The starting design is a nanobody directed at an HTH hxlR-type domain-containing protein from a Candidatus Bathyarchaeota archaeon. All structures and binding effects described here come from computation, and none has been measured in the laboratory.

Target sequence: MLTKKEKSRNIGIFGKSFVIEILEAVSEKPRRFVDLKEHCPNDKTRTDRLRSLKKNGLLKSIIIEVKGQSFIHYAITEKGEKALNLLQQLEAMTQT

Starting nanobody: EVQLVESGGGLVQAGGSLRLSCVASGITIRSHYMAWYRQPPGNERDWVATIYLRYTDYADSVKGRFTVSRDNAKNTLYLQMNSLEPEDTATYYCWDYDERIWGQGTLVTVSS

Co-folded model of the target and the binder:
């Protein structure tokens, strides 16, 4: 049976490390997994963050050919842009 | 019933300008990764320009002469082509990476 966990508030992703950094990087342009290493160095953490952000509709995957070979790129969604703006506003509040 | 329809092609003198349109139906392209490609006669399709949200990128051969843009209210992608050269002669296609569909193309012929 479905649990109450599936209906719980899903705000915890926004408190996880590297979420803002990843969202900022992909808001500039679509990025491959390897291109995000400088923003989230640990591969397992990066995988987890990207999976969660995609599940919540903040990122999407698109396939782009580079020199005849296909690579998955991560791109920010409109929902992701709105979330990033809100996160940046919250971050600013903690400085005053 | 998802489709992309290009228009605006035609015959133009070298140095001239054209604006191509790609009207999308059955989908909303506001947040789609979109591109223009071109296929010169007897050759393969070459990438021309890409647009995604505020991100744009261009092939070196068209930088400074071509501009890609999107009108979300009309669900339409544009390619403004200035300072056209004979080597720009091709059938121009729009491509939606999210839906993985092509338009049918619009022919641009640039005469010297």
């Amino acid at each position: 049976m479905l649990t109450k966990k599936e209906k719980s508030r899903n705000i915890g992703i926004f408190g996880k490390s590297f979420v803002i950094e990843i969202l900022e990087a992909v808001s500039e342009k679509p990025r491959r997994f390897v291109d995000l290493k400088e923003h989230c160095p640990n591969d397992k953490t990066r995988t987890d963050r990207l999976r969660s952000l995609k599940k919540n509709g903040l990122l999407k995957s698109i396939i782009i050919e580079v020199k005849g070979q296909s690579f998955i790129h991560y791109a920010i969604t409109e929902k992701g842009e709105k979330a990033l703006n809100l996160l940046q506003q919250l971050e600013a509040m903690t400085q005053t | 019933e998802v489709q992309l329809v290009e228009s605006g092609g035609g015959l133009v003198q070298a140095g001239g300008s054209l604006r191509l349109s790609c009207v999308a139906s059955g989908i909303t392209i506001r947040s789609h990764y979109m591109a223009w490609y071109r296929q010169p006669p007897g050759n393969e399709r070459d990438w021309v320009a890409t647009i995604y949200l505020r991100y744009t990128d261009y092939a070196d051969s068209v930088k400074g002469r071509f501009t890609v843009s999107r009108d979300n209210a009309k669900n339409t992608l544009y390619l403004q082509m200035n300072s056209l050269e004979p080597e720009d002669t091709a059938t121009y296609y729009c491509w939606d990476y999210d839906e993985r569909i092509w338009g049918q193309g619009t022919l641009v012929t640039v005469s010297s």

Residues are numbered sequentially along each chain, without an antibody numbering scheme. The nanobody sits on a patch of the target made of strand residues (Lys60, Ile62, Ile64, Ala75, Ile76), a loop (Lys29, Pro30) and two helical glutamates (Glu78, Glu81). CDR1 runs across the patch from Glu78 to Ile64, CDR2 covers the area from the loop to Glu81, and CDR3 meets Lys60 and Ile64. Each design below makes one mutation in the incumbent, the best design so far, and is compared with it.

The first design is Y52W in CDR2, where Tyr52 packs against the target's Lys60, Ala75 and Ile76 and hydrogen-bonds to the Ile76 backbone. The mutation is predicted to destabilize the complex. No reliable binding pose emerges, so new contacts cannot be assigned. The larger indole may be hard to fit into the space that tyrosine occupies.

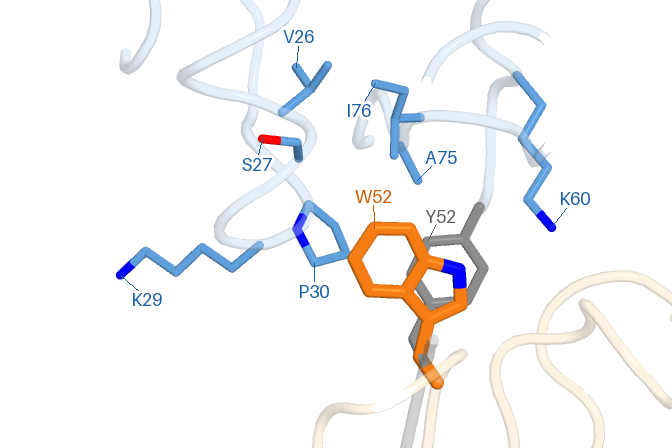
Y52W near the target's Lys60, Ala75 and Ile76, with the old side chain in gray, the new one in orange and target residues in blue. The close-ups each come from a single predicted structure, whose polar contacts are dashed; only those that persist from model to model count as bonds in the text.

Y97W changes a CDR3 tyrosine that lies against the target's Ile64. This design scores below the incumbent. Its placement on the target is uncertain, and one can only suggest that the wider ring sits awkwardly on the strand.

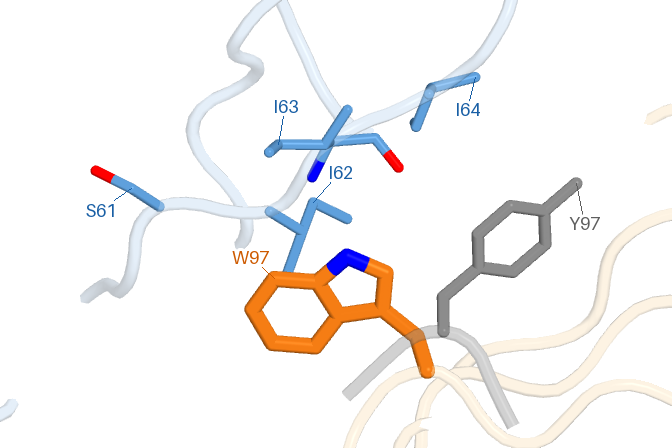
Y97W beside the target's Ile62, Ile63 and Ile64.

D98E, also in CDR3, lengthens an aspartate that forms a salt bridge with the target's Lys60. The modelled interaction gets stronger, and this design becomes the incumbent. Glu98 keeps the salt bridge, while the binder's Tyr52 stops packing on Ile76. The extra methylene probably lets the carboxylate reach the lysine more comfortably.

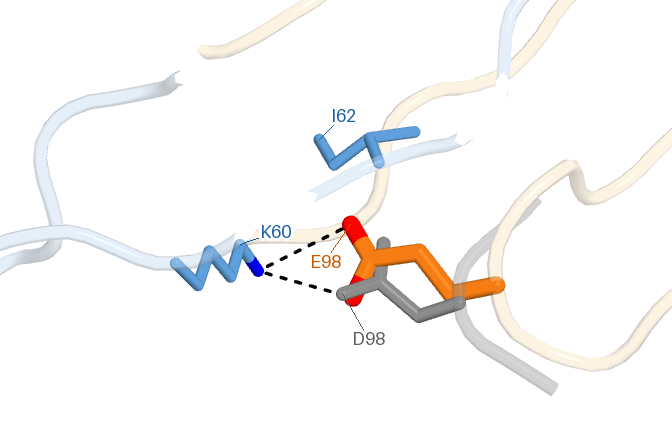
D98E with the target's Lys60 and Ile62.

In CDR1, S31D replaces a serine that hydrogen-bonds to the target's Lys60 through its backbone, and both packs on and hydrogen-bonds to Glu78. The design scores below the incumbent. It yields no trustworthy pose. A likely cause is repulsion, since a small neutral neighbor of Glu78 has become a second carboxylate.

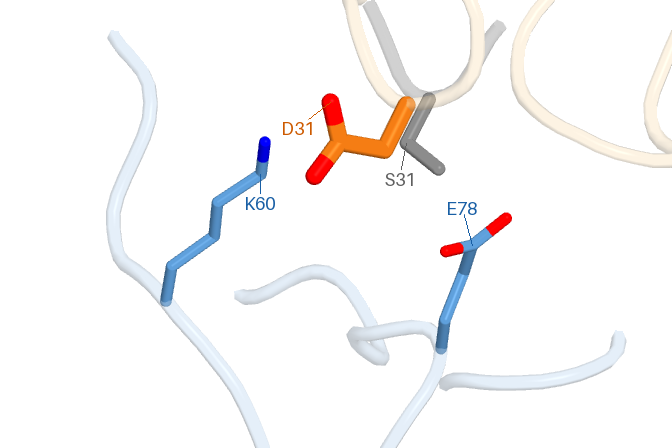
S31D with the target's Lys60 and Glu78.

Y33M alters the CDR1 tyrosine that rests on the target's Pro30, Ile62 and Ile64. It is predicted to stabilize the complex and is carried forward alongside D98E. Met33 touches the same three residues. All are nonpolar, and a flexible methionine may follow their contours better than a rigid ring with a hydroxyl.

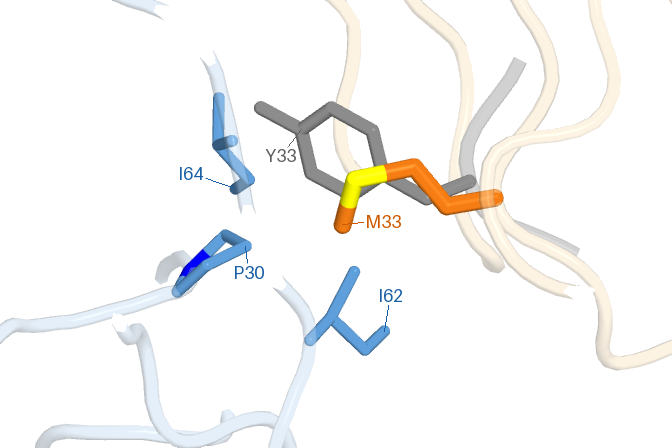
Y33M with the target's Pro30, Ile62 and Ile64.

Y55W enlarges the CDR2 tyrosine that packs against Lys29 and Pro30 in the target's loop. The modelled interaction is essentially unchanged, so the incumbent stays. Trp55 has the same two partners. Either ring can presumably cover the proline and the aliphatic part of the lysine, leaving little for the extra surface to do.

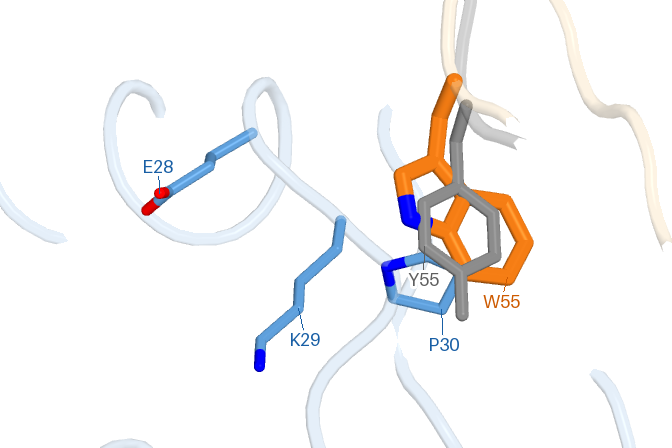
Y55W beside the target's Glu28, Lys29 and Pro30.

Y97W is next tried on the incumbent carrying Met33 and Glu98, in which Tyr97 packs on the target's Ile62. Again the design scores below the incumbent. This time there is a pose to inspect, and Trp97 lies on Ile64 and Glu65. Trading Ile62 for a site partly made of a charged residue may be a poor exchange for an aromatic ring.

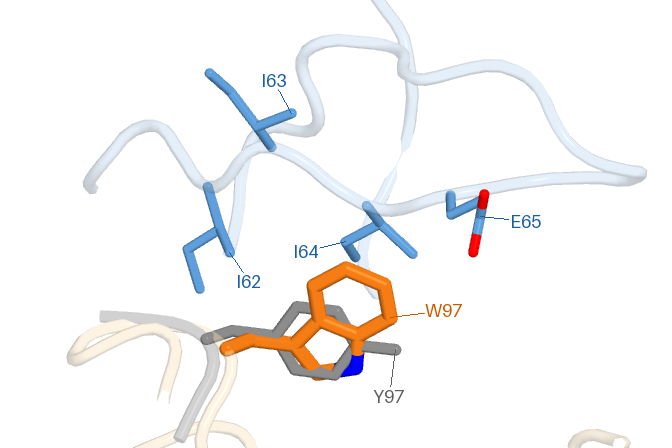
Y97W along the target's Ile62, Ile63, Ile64 and Glu65.

R54G removes the CDR2 side chain that forms a salt bridge with the target's Glu81. The modelled interaction gets weaker. Gly54 makes no consistent contact with the target. The lost charge pair is the simplest explanation, although glycine may also loosen the loop.

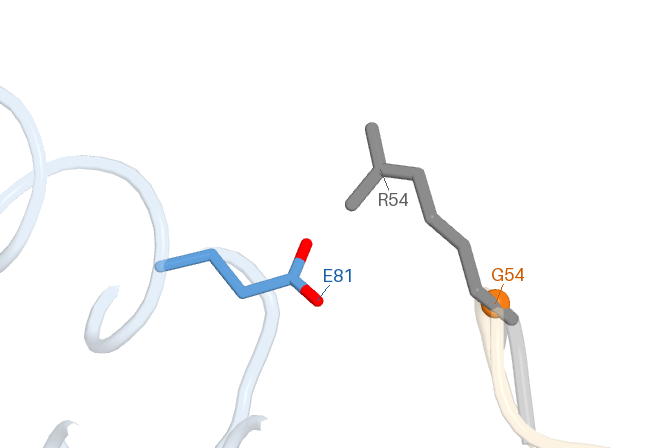
R54G opposite the target's Glu81.

R30H changes the CDR1 arginine that packs against the target's Glu78 and forms a salt bridge with it. The design scores about level with the incumbent and is not kept. His30 still packs on Glu78, with a hydrogen bond in place of the salt bridge. A polar partner seems to be enough here, even without a full positive charge.

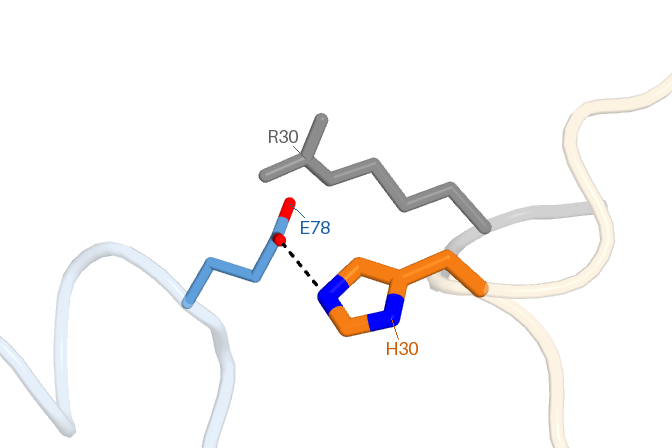
R30H opposite the target's Glu78.

Y52T puts a short, branched side chain in place of Tyr52, which in the incumbent packs on the target's Lys60 and Ala75 and hydrogen-bonds to the Ile76 backbone. It is predicted to destabilize the complex severely. The nanobody has no dependable pose. Threonine offers a hydroxyl, but it is probably too short to reach the backbone or fill the site.

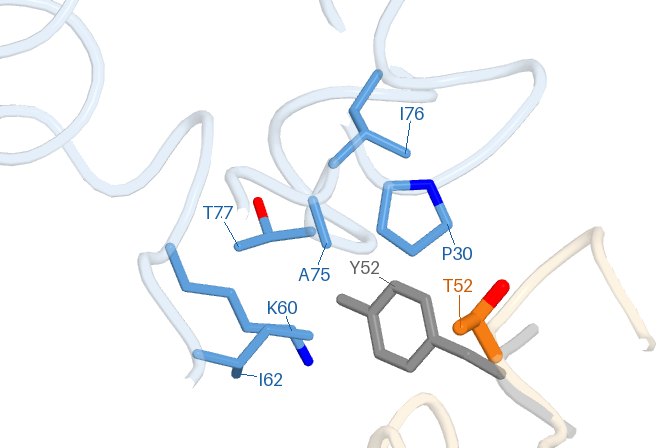
Y52T with the target's Lys60, Ala75, Ile76 and Thr77.

L53D places an acid at the neighboring CDR2 position, where leucine only grazes the target's Ile76, Glu78 and Glu81. The design scores far below the incumbent. No convincing pose is found. Aspartate would bring negative charge close to two glutamates and remove a nonpolar neighbor of Ile76, and either could be costly.

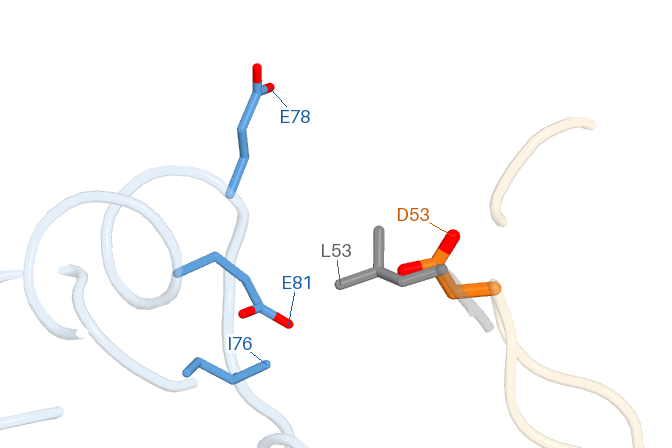
L53D with the target's Ile76, Glu78 and Glu81.

Y52F removes only the hydroxyl from Tyr52, the residue that lies on the target's Lys60 and Ala75 and bonds to the Ile76 backbone. The modelled interaction gets much weaker. The pose is too uncertain to give contacts. One reading is that a rigid ring of this size fits acceptably only when a hydrogen bond compensates for placing it against polar backbone.

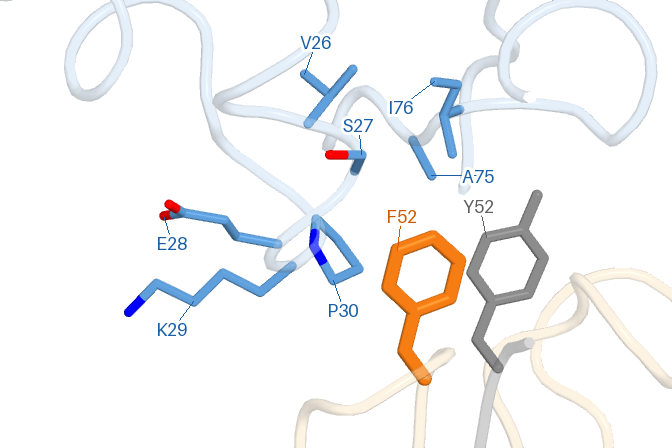
Y52F near the target's Lys29, Pro30, Ala75 and Ile76.

L53K puts a positive charge in place of Leu53, with its light contacts to the target's Ile76, Glu78 and Glu81. This design falls far below the incumbent in score. It too lacks a credible pose, despite the nearby glutamates. With both charges disfavored, the position probably needs a nonpolar side chain, and the leucine matters more than its faint contacts suggest.

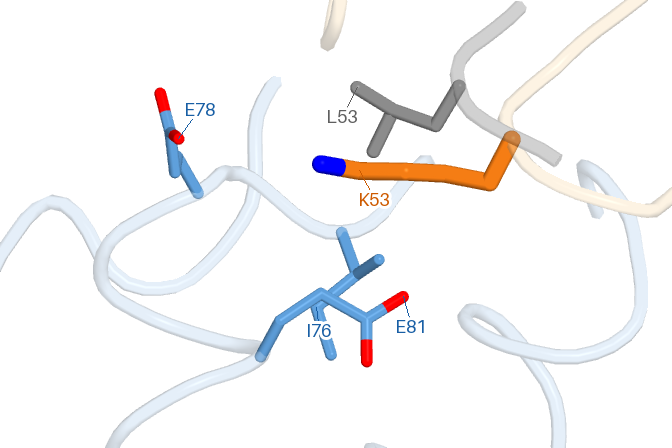
L53K with the target's Ile76, Glu78 and Glu81.

Y97L exchanges the CDR3 ring that packs on the target's Ile62 for an aliphatic side chain. The mutation is predicted to destabilize the complex. Leu97 merely brushes Ile63. Both leucine and tryptophan give up the Ile62 contact, which suggests that tyrosine's size and shape suit this stretch of strand.

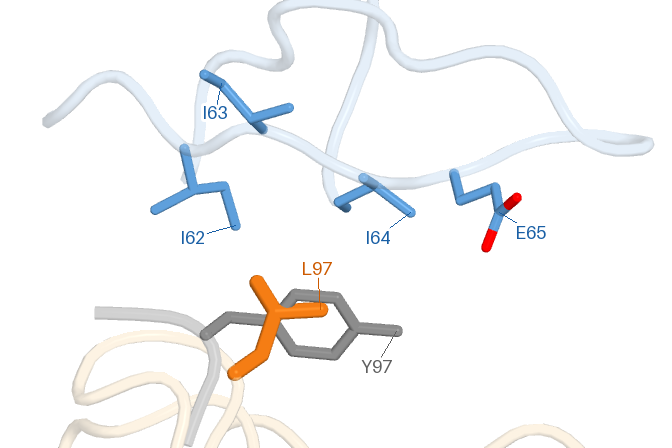
Y97L along the target's Ile62, Ile63, Ile64 and Glu65.

Y52L substitutes leucine for Tyr52, which packs on the target's Lys60 and Ala75 and hydrogen-bonds to the Ile76 backbone. The modelled interaction stays about the same, and the incumbent is retained. Leu52 makes only light contact with Pro30, Lys60, Ala75 and Ile76, but the binder's Leu53 now packs on Thr77 and its Glu98 on Lys60. The hydrogen bond is therefore dispensable in the model. A medium-sized side chain may let its neighbors settle closer and offset the loss, in a way that phenylalanine and threonine do not.

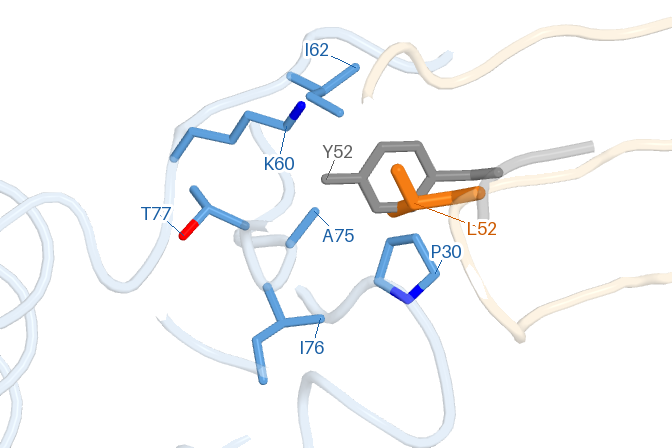
Y52L with the target's Pro30, Lys60, Ala75 and Ile76.

E98R reverses the charge of the CDR3 glutamate that pairs with the target's Lys60. It is predicted to destabilize the complex greatly. The nanobody cannot be placed with confidence. Arginine would both break the salt bridge and set one positive charge against another, which fits the preference for an acid at this position.

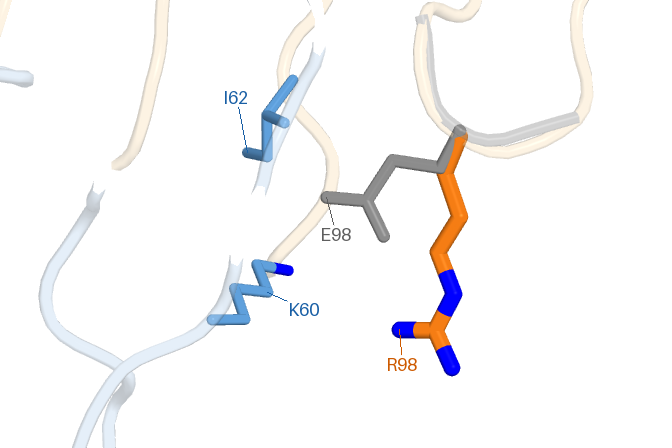
E98R laid onto the earlier design's pose, with the target's Lys60 and Ile62.

Y52H puts an imidazole in place of Tyr52, again starting from contacts with the target's Lys60 and Ala75 and the bond to the Ile76 backbone. The design scores above the incumbent and replaces it. His52 keeps the backbone hydrogen bond but no longer packs on Lys60 or Ala75. As with leucine, the binder's Leu53 gains contact with Thr77 and its Glu98 packs on Lys60. Histidine seems to combine the closer fit allowed by a medium-sized side chain with the hydrogen bond that leucine cannot make.

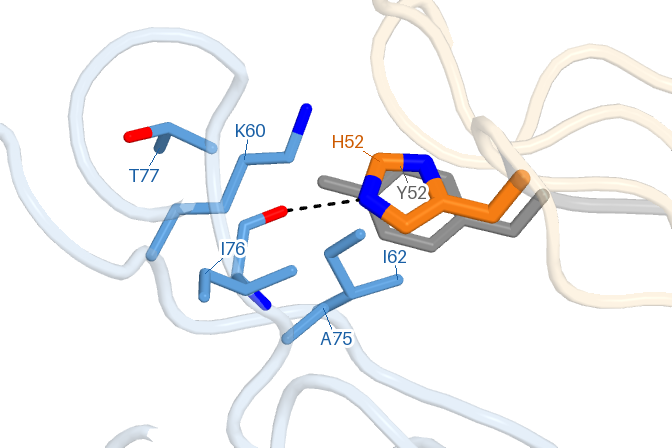
Y52H with the target's Lys60, Ala75, Ile76 and Thr77.

The best design overall is Y33M+Y52H+D98E. It scores far above the starting nanobody, though its predicted interface is only moderately certain.

Final nanobody: EVQLVESGGGLVQAGGSLRLSCVASGITIRSHMMAWYRQPPGNERDWVATIHLRYTDYADSVKGRFTVSRDNAKNTLYLQMNSLEPEDTATYYCWDYEERIWGQGTLVTVSS

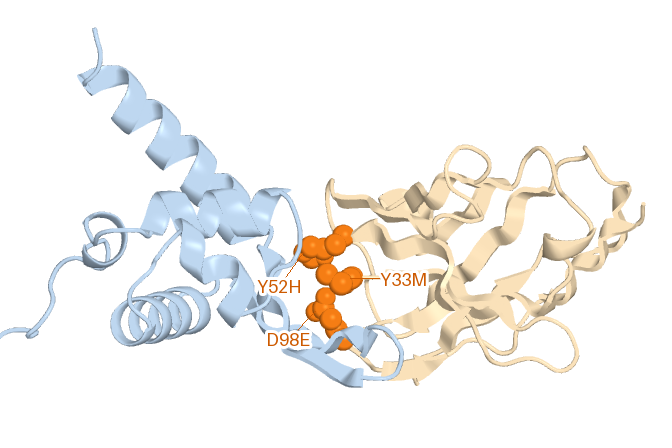
The whole final complex, with the target in pale blue, the binder in pale orange and the side chains changed by Y33M+Y52H+D98E as orange spheres.

Against this target, the predictions favor nonpolar packing supported by well-placed polar partners. The target's Pro30, Ile62 and Ile64 are better covered by methionine than by tyrosine at binder position 33, while tyrosine is the best side chain tried at 97. At 55, tyrosine and tryptophan serve equally against Lys29 and Pro30. Position 52 favors a medium-sized side chain that can hydrogen-bond to the Ile76 backbone, with histidine best and tyrosine or leucine tolerated. Position 53 favors leucine, which in the final design lies on Ile76, Thr77, Glu78 and Glu81.

Among the target's charged residues, Lys60 is best met by glutamate at binder position 98, and Glu81 by keeping arginine at 54. Glu78 accepts arginine or histidine at 30, with serine preferred to aspartate at 31. The predictions argue against like charges facing Lys60 or Glu78, either charge at 53, glycine at 54, tryptophan or leucine at 97, and tryptophan, phenylalanine or threonine at 52.